# A nanobody against the type IV secretion protein Rhs

The nanobody covered a patch of strands and neighboring loops on the type IV secretion protein Rhs from Enterobacterales. Leucine and aromatic side chains lay there beside two acidic residues and a stretch of accessible backbone.

Target: MDGNKQSAPAIKEGSLRLITLGEIAMAKRVFGNSIAYNRVWIHCDSYLPFGMQNPDYAMTPNGELWFREKMYRPDFSSITVRTEMKWIFIHELGHVWQHQTGQWVRLRGTFSWAANYTYDLDKKIN

Starting nanobody: QVQLVESGGGLVQAGGSLRLSCVVSGSISSTYVMGWYRQAPGKQRELVAAIRSSGSTLYVDSVKGRFTISKDNAKKTVYLQMNSLKPEDTADYFCNLREYGYQYQEVWGQGTQVTVSS

Co-folded model of the target and the binder:
């Protein structure tokens, strides 16, 4: 069966939402209560003018997450969302944390590459 | 510089309605979010509703079904239609603008008081 047969509605760019309860639960395994989750906004759109945000990159420039339609998910905690996309979401929440707390330390496991973060997350959860 | 001017606050009985307006002076980027926040005495300012330049809207659960945010691009105005008002909606209501793109900017209005009597 085609993956499109799951009937998930396409999200038109221009949308705005708060972080979901499932996403908060997933994030708390890494960040605990260090993020004010009720202030986390998620955009499906380009942060850069004229749609210039690369579809393959997320951005979190002021503590708000920006995903292009290709990367955006209505709920990154869903079991239908691949682990690498969950990792990208957690990475972007690291920038939310940096913004909210003023910390300048780069997050380990998020900067050279996906496999290490996925491995670390699996160890923390299990 | 961009400025926000709120109006439409006042005293209303529970179950009543008010419409808040926020007029934007100056130029706004093509990508922005405007929103309404409220602050009751002794409490922190909290989001009520937001609207993106695209028209996409966001509401907090306590106001869903009662409040409607909308905009008029020609008038550079954002509205908050507040229906079925409750005493717990009593607060100062603030308009907020966040602009994105080349330069992030956040602007607050001076606020307008809403008082809901029982």
């Amino acid at each position: 069966m085609d993956g499109n047969k799951q009937s998930a509605p396409a999200i038109k760019e221009g949308s705005l939402r708060l972080i979901t309860l499932g996403e908060i639960a997933m994030a708390k395994r890494v960040f605990g209560n260090s993020i004010a989750y009720n202030r986390v906004w998620i955009h499906c759109d380009s942060y850069l003018p004229f749609g210039m945000q690369n579809p393959d990159y997320a951005m979190t420039p002021n503590g708000e997450l920006w995903f292009r339609e290709k990367m955006y998910r209505p709920d990154f905690s869903s079991i239908t969302v691949r682990t690498e996309m969950k990792w990208i979401f957690i990475h972007e929440l690291g920038h939310v944390w940096q913004h909210q707390t003023g910390q300048w330390v780069r997050l380990r496991g998020t900067f050279s590459w996906a496999a290490n973060y996925t491995y670390d997350l699996d160890k923390k959860i299990n | 510089q961009v400025q926000l001017v709120e109006s439409g606050g006042g005293l209303v009985q529970a179950g009543g309605s008010l419409r808040l307006s926020c007029v934007v002076s100056g130029s706004i980027s093509s990508t922005y979010v405007m929103g309404w926040y409220r602050q009751a005495p002794g409490k922190q300012r909290e989001l009520v509703a937001a609207i993106r330049s695209s028209g996409s809207t966001l509401y907090v659960d306590s106001v869903k079904g009662r409040f409607t945010i909308s905009k008029d691009n020609a008038k550079k105005t954002v509205y908050l239609q507040m229906n079925s008002l409750k005493p717990e909606d009593t607060a100062d209501y603030f308009c907020n603008l966040r602009e994105y793109g080349y330069q992030y900017q956040e602007v607050w209005g001076q606020g307008t008081q809403v008082t809901v009597s029982s």

All structures and outcomes here were computed, not measured. Numbering is sequential along each chain rather than by an antibody scheme. Every change was made in the nanobody, on the best design so far, called the template.

## 1. Arg52Lys + Ser56Thr

Arg52Lys + Ser56Thr was a probable impairment, and a large one. In CDR2, Arg52 had formed a salt bridge with target Asp45 and hydrogen bonds to Gly14 and His43, while Ser56 had bonded to the target's Leu16 backbone. The variant had no reliable pose, and neither change could be blamed alone.

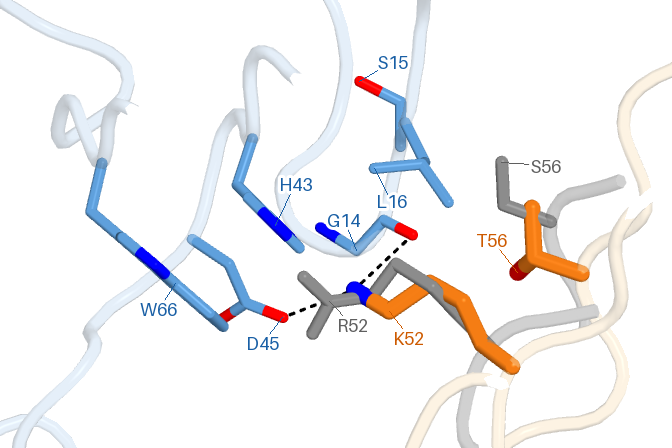
Arg52Lys + Ser56Thr, with old side chains in gray, new ones in orange, and target residues including Gly14, Leu16, His43 and Asp45 in blue. Throughout, dashed lines are the polar contacts of just the one model drawn; the text goes by what most predictions agree on, which may be fewer bonds.

## 2. Thr31Asn

Thr31Asn likely favored complex formation and was carried forward. In CDR1, Thr31 had grazed target Trp66, and asparagine also brushed Ser46 and Tyr47. Its longer polar side chain may have suited that loop, though such faint contacts explained little.

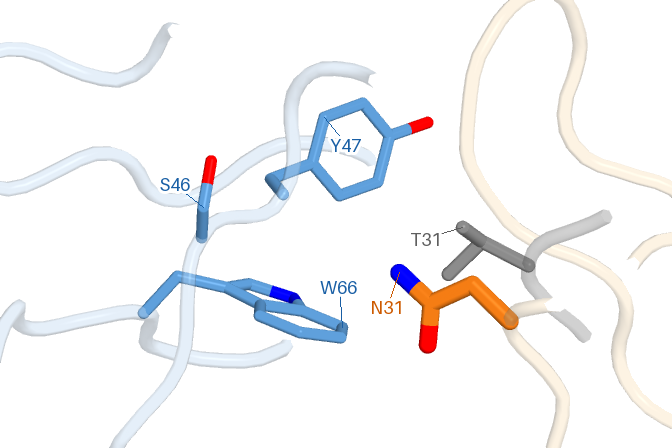
Thr31Asn with target Ser46, Tyr47 and Trp66.

## 3. Arg52Lys + Arg98Lys

With Arg52Lys + Arg98Lys in place, predicted binding was stronger than for the template, and both changes were kept. Lys52 retained the salt bridge to target Asp45, gave up contact with Leu16 and Trp66, and made a hydrogen bond to His43 that arginine lacked in this template. In CDR3, Lys98 preserved the contact with target Trp41 and the salt bridge to Glu64.

Lysine apparently supplied the charge both acids needed, although neither change earned separate credit. The result cast suspicion on Ser56Thr in variant 1, but the backgrounds differed.

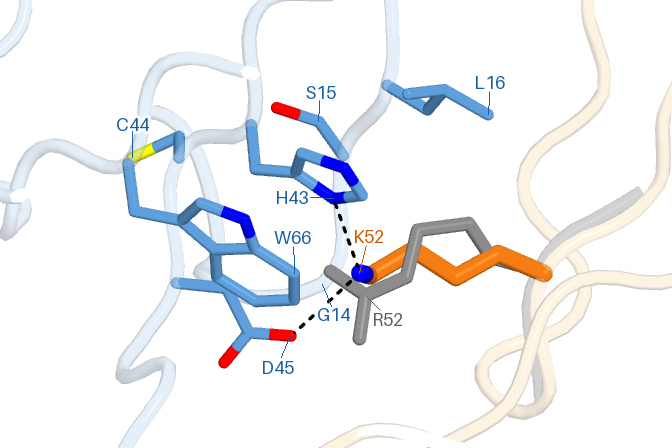
Arg52Lys with target Gly14, Leu16, His43, Asp45 and Trp66.

## 4. Tyr100Gln

With Tyr100Gln in place, the target was predicted to be engaged far worse than by the template. Tyr100 in CDR3 had nestled among target His43, Tyr47, Glu64 and Trp66, hydrogen bonding to Glu64. Glutamine gave no dependable pose, presumably because an amide could not replace a ring among those aromatic neighbors.

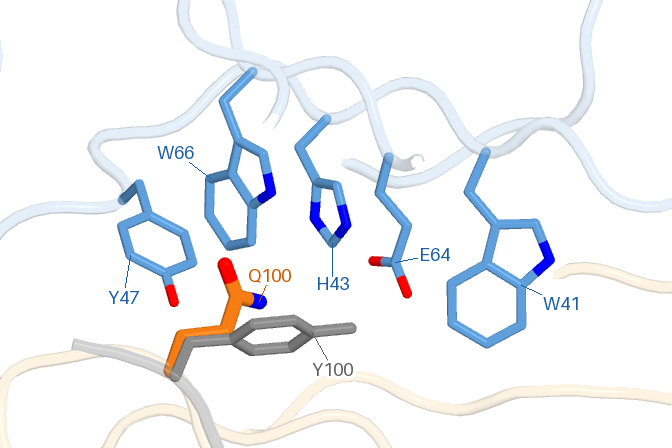
Tyr100Gln overlaid on the template's pose, with target His43, Tyr47, Glu64 and Trp66.

## 5. Ser56Trp

Ser56Trp was a probable improvement and entered the template. Tryptophan kept serine's contact with target Ser15 and the hydrogen bond to the Leu16 backbone, and added packing against Leu16. Nanobody Lys52 also reached target Ser15. The broad indole plausibly covered more of this strand without sacrificing the polar contact.

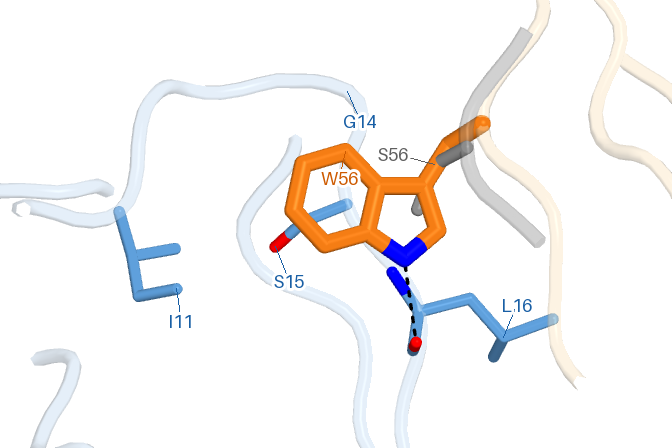
Ser56Trp with target Ile11, Gly14, Ser15 and Leu16.

## 6. Val33Asn + Tyr100Leu

Val33Asn + Tyr100Leu likely disfavored complex formation strongly. Val33 in CDR1 had rested against target Leu16 and Trp41. The variant put a polar amide at that hydrophobic spot and removed the Tyr100 ring and hydroxyl. Either change could have accounted for the lack of a credible pose.

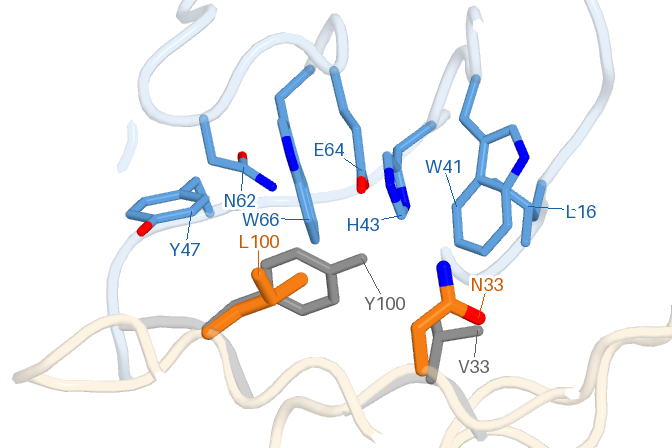
Val33Asn + Tyr100Leu overlaid on the template's pose, with target Leu16, Trp41, Tyr47 and Glu64.

## 7. Gly101Val + Tyr104Asn

With Gly101Val + Tyr104Asn in place, predicted binding was weaker than for the template. In CDR3, Val101 lost glycine's backbone hydrogen bond to target Tyr47, while Asn104 stayed against target Asn62 and added a hydrogen bond. Nanobody Lys52 and Tyr102 lost touch with target Ser15 and Pro49, respectively. The new bond apparently did not repay these losses.

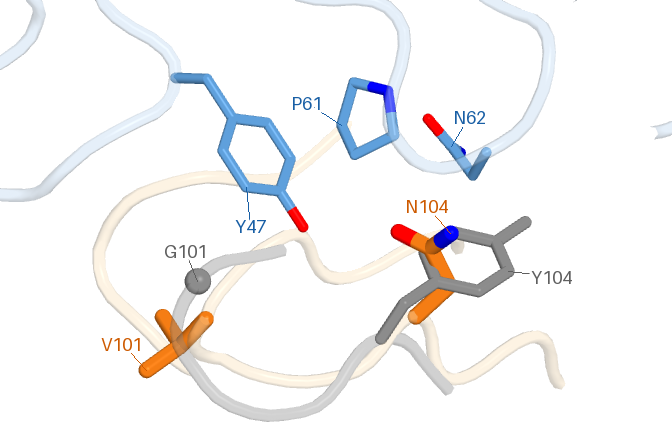
Gly101Val + Tyr104Asn with target Tyr47, Pro61 and Asn62.

## 8. Trp56Tyr + Tyr100His

With Trp56Tyr + Tyr100His in place, modelled engagement of the target was far worse than by the template. Tyr56 still lay against target Ser15 and Leu16 but lacked the backbone hydrogen bond. His100 retained target Tyr47 and Trp66 while losing His43 and Glu64, and nanobody Lys52 left target Ser15. Keeping both positions aromatic seemed insufficient.

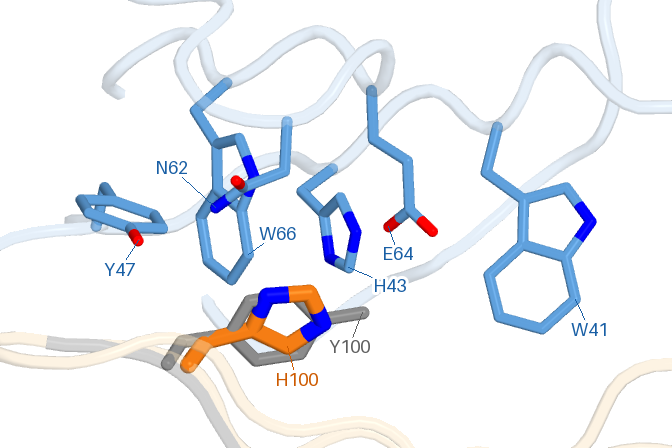
Tyr100His with target His43, Tyr47, Glu64 and Trp66.

## 9. Trp56Ser + Leu58Thr

Trp56Ser + Leu58Thr probably impaired binding severely. Ser56 only skimmed the strand that tryptophan had covered. Leu58, also in CDR2, had spanned target Leu16, Arg17 and Leu18, whereas threonine bonded to the Leu16 backbone and touched Trp41.

Nanobody framework Leu47 gained target Leu18, but Val33, Lys52 and Tyr102 lost their respective contacts with target Trp41, Ser15 and Pro49. Shrinking both side chains may have loosened the wider interface.

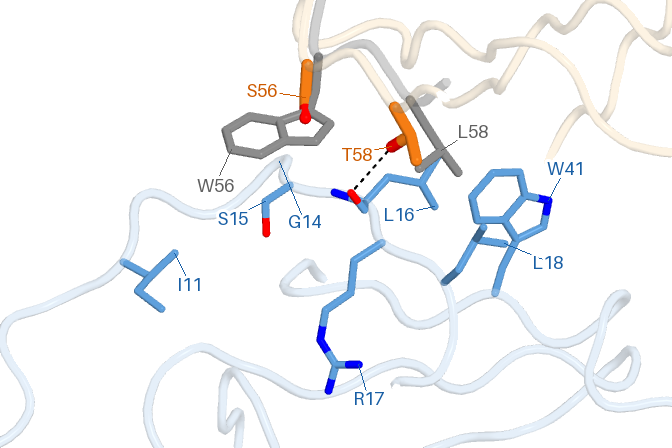
Trp56Ser + Leu58Thr with target Ser15, Leu16, Arg17, Leu18 and Trp41.

## 10. Tyr100Glu

Tyr100Glu likely disfavored complex formation by a wide margin. No trustworthy pose emerged. Besides removing the ring, the change would have put a negative charge where tyrosine had bonded to target Glu64, possibly adding repulsion to lost packing.

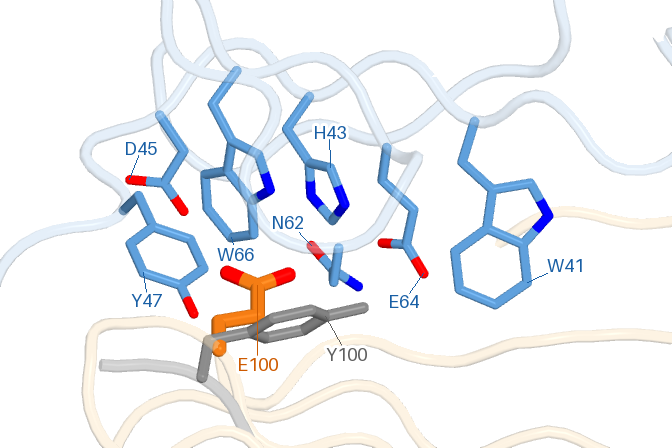
Tyr100Glu overlaid on the template's pose, with target His43, Asp45, Tyr47, Glu64 and Trp66.

## 11. Gly101Arg + Tyr104Glu

With Gly101Arg + Tyr104Glu in place, computed binding was far weaker than for the template. Arg101 kept the backbone bond to target Tyr47, but neighboring Tyr102 lost target Pro49. Glu104 still touched target Asn62 while bringing its charge close to Glu64. Repulsion and a disturbed CDR3 were both plausible causes.

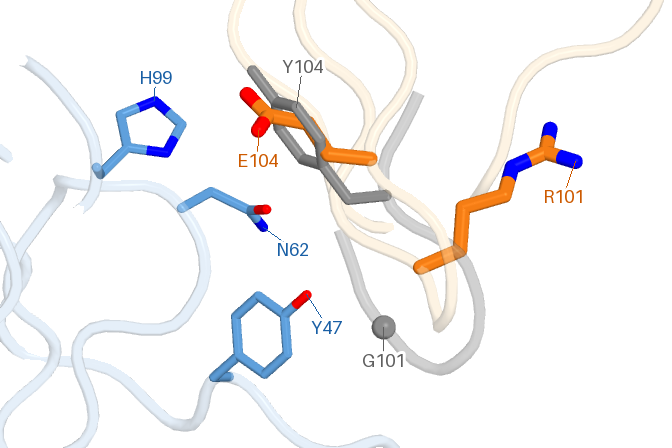
Gly101Arg + Tyr104Glu with target Tyr47, Asn62 and His99.

## 12. Tyr104Pro

With Tyr104Pro in place, the target was predicted to be engaged worse than by the template. Proline met target Asn62 as tyrosine had, so the contacts did not explain the decline. Its smaller surface or constrained backbone may have mattered.

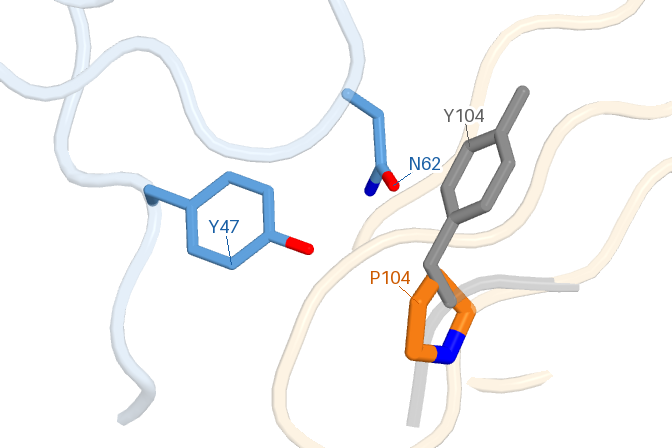
Tyr104Pro with target Tyr47 and Asn62.

## 13. Tyr100Phe + Tyr102Glu

Tyr100Phe + Tyr102Glu was probably a major impairment. Phe100 lacked the hydroxyl for bonding to target Glu64, and Glu102 replaced a ring that had leaned on target Pro49. The variant could not be placed with confidence, and the pairing left the hydroxyl's own worth unresolved.

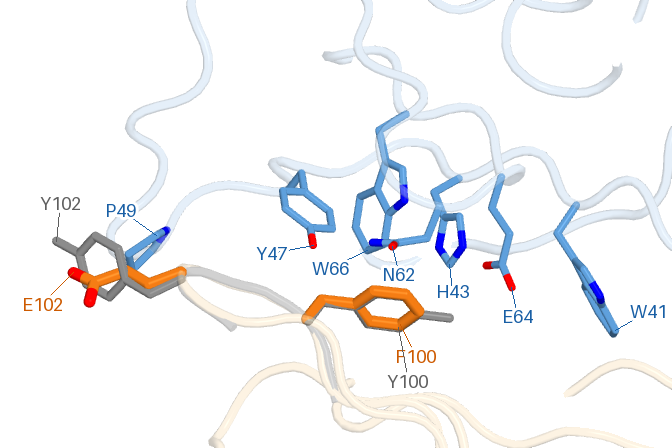
Tyr100Phe + Tyr102Glu with target Tyr47, Pro49, Glu64 and Trp66.

## 14. Leu58Ala + Tyr100Met

Leu58Ala + Tyr100Met likely disfavored complex formation greatly. The nanobody adopted a different pose, with Ala58 against target Phe50 and Met100 against target Leu48 and Met59. Both positions had left all their former partners, suggesting that the pair could not hold the original arrangement.

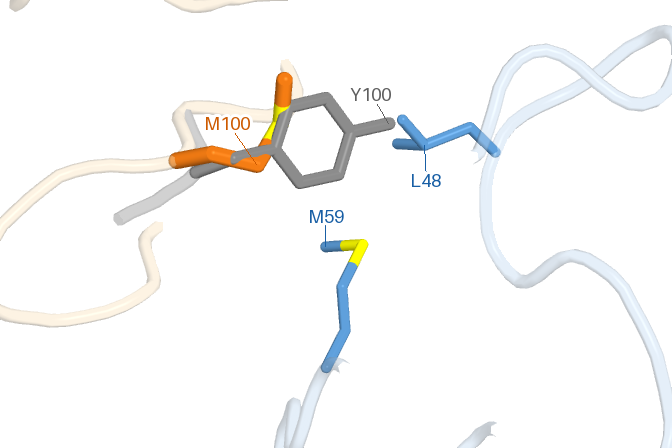
Tyr100Met with target Leu48 and Met59, the template overlaid on the new pose.

## 15. Tyr100Trp

With Tyr100Trp in place, expected binding was far weaker than for the template. No convincing pose remained. The indole may have been too bulky for tyrosine's place among target His43, Tyr47 and Trp66, or poorly shaped to bond with Glu64. Together with the glutamine and glutamate results, this suggested a need for tyrosine's particular shape and polarity.

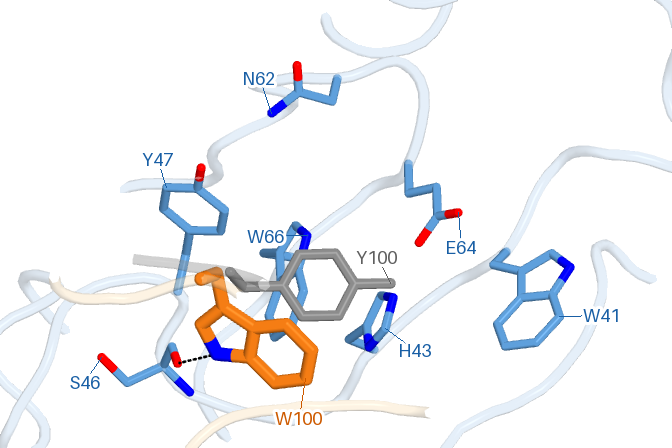
Tyr100Trp with target His43, Tyr47, Glu64 and Trp66.

## 16. Tyr104Lys

With Tyr104Lys in place, predicted engagement of the target was far worse than by the template. Lysine kept the contact with target Asn62 and added a hydrogen bond, leaving the drop unexplained by contacts. Since every variant that replaced Tyr104 fared worse, its ring may have helped support CDR3.

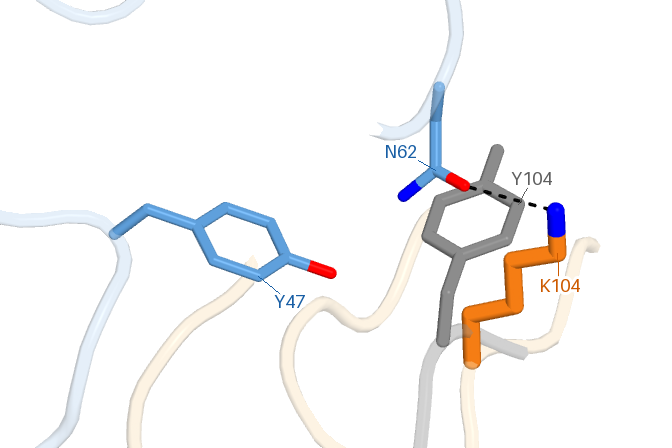
Tyr104Lys with target Tyr47 and Asn62.

## The final design

The best design was variant 5, carrying Thr31Asn + Arg52Lys + Ser56Trp + Arg98Lys. It was predicted to bind far better than the starting nanobody, with a confidently modelled interface.

Final nanobody: QVQLVESGGGLVQAGGSLRLSCVVSGSISSNYVMGWYRQAPGKQRELVAAIKSSGWTLYVDSVKGRFTISKDNAKKTVYLQMNSLKPEDTADYFCNLKEYGYQYQEVWGQGTQVTVSS

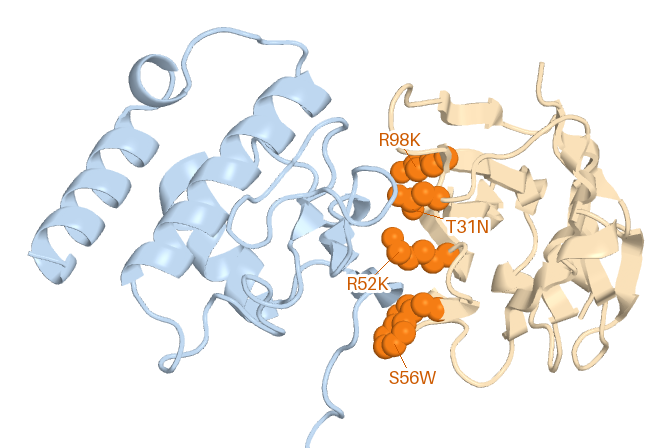
The final complex, with the target in pale blue, the nanobody in pale orange and side chains that differ from the start as orange spheres.

## What this target wants from a binder

The predictions most consistently favored nanobody Tyr100, with its ring among target His43, Tyr47 and Trp66 and a hydrogen bond to Glu64. They preferred the lysine pair at 52 and 98 to arginines opposite target Asp45 and Glu64. Along the target strand from Ser15 to Leu18, they favored bulky, hydrophobic Trp56 alongside Leu58. At position 31 they preferred asparagine, which bonded to the target's Ser46 backbone in the final model.

The favored design also retained Tyr104, as well as Val33 on the target's hydrophobic patch and Gly101 and Tyr102 beside target Tyr47 and Pro49. Val33, Leu58, Gly101 and Tyr102 were changed only in pairs, so their individual importance remained uncertain.

The predictions argued against replacing Tyr100, even with another aromatic residue, against proline or lysine at 104, and against shrinking positions 56 and 58 together. They also disfavored variants with an acidic side chain near target Glu64, and those that traded established packing for a new hydrogen bond.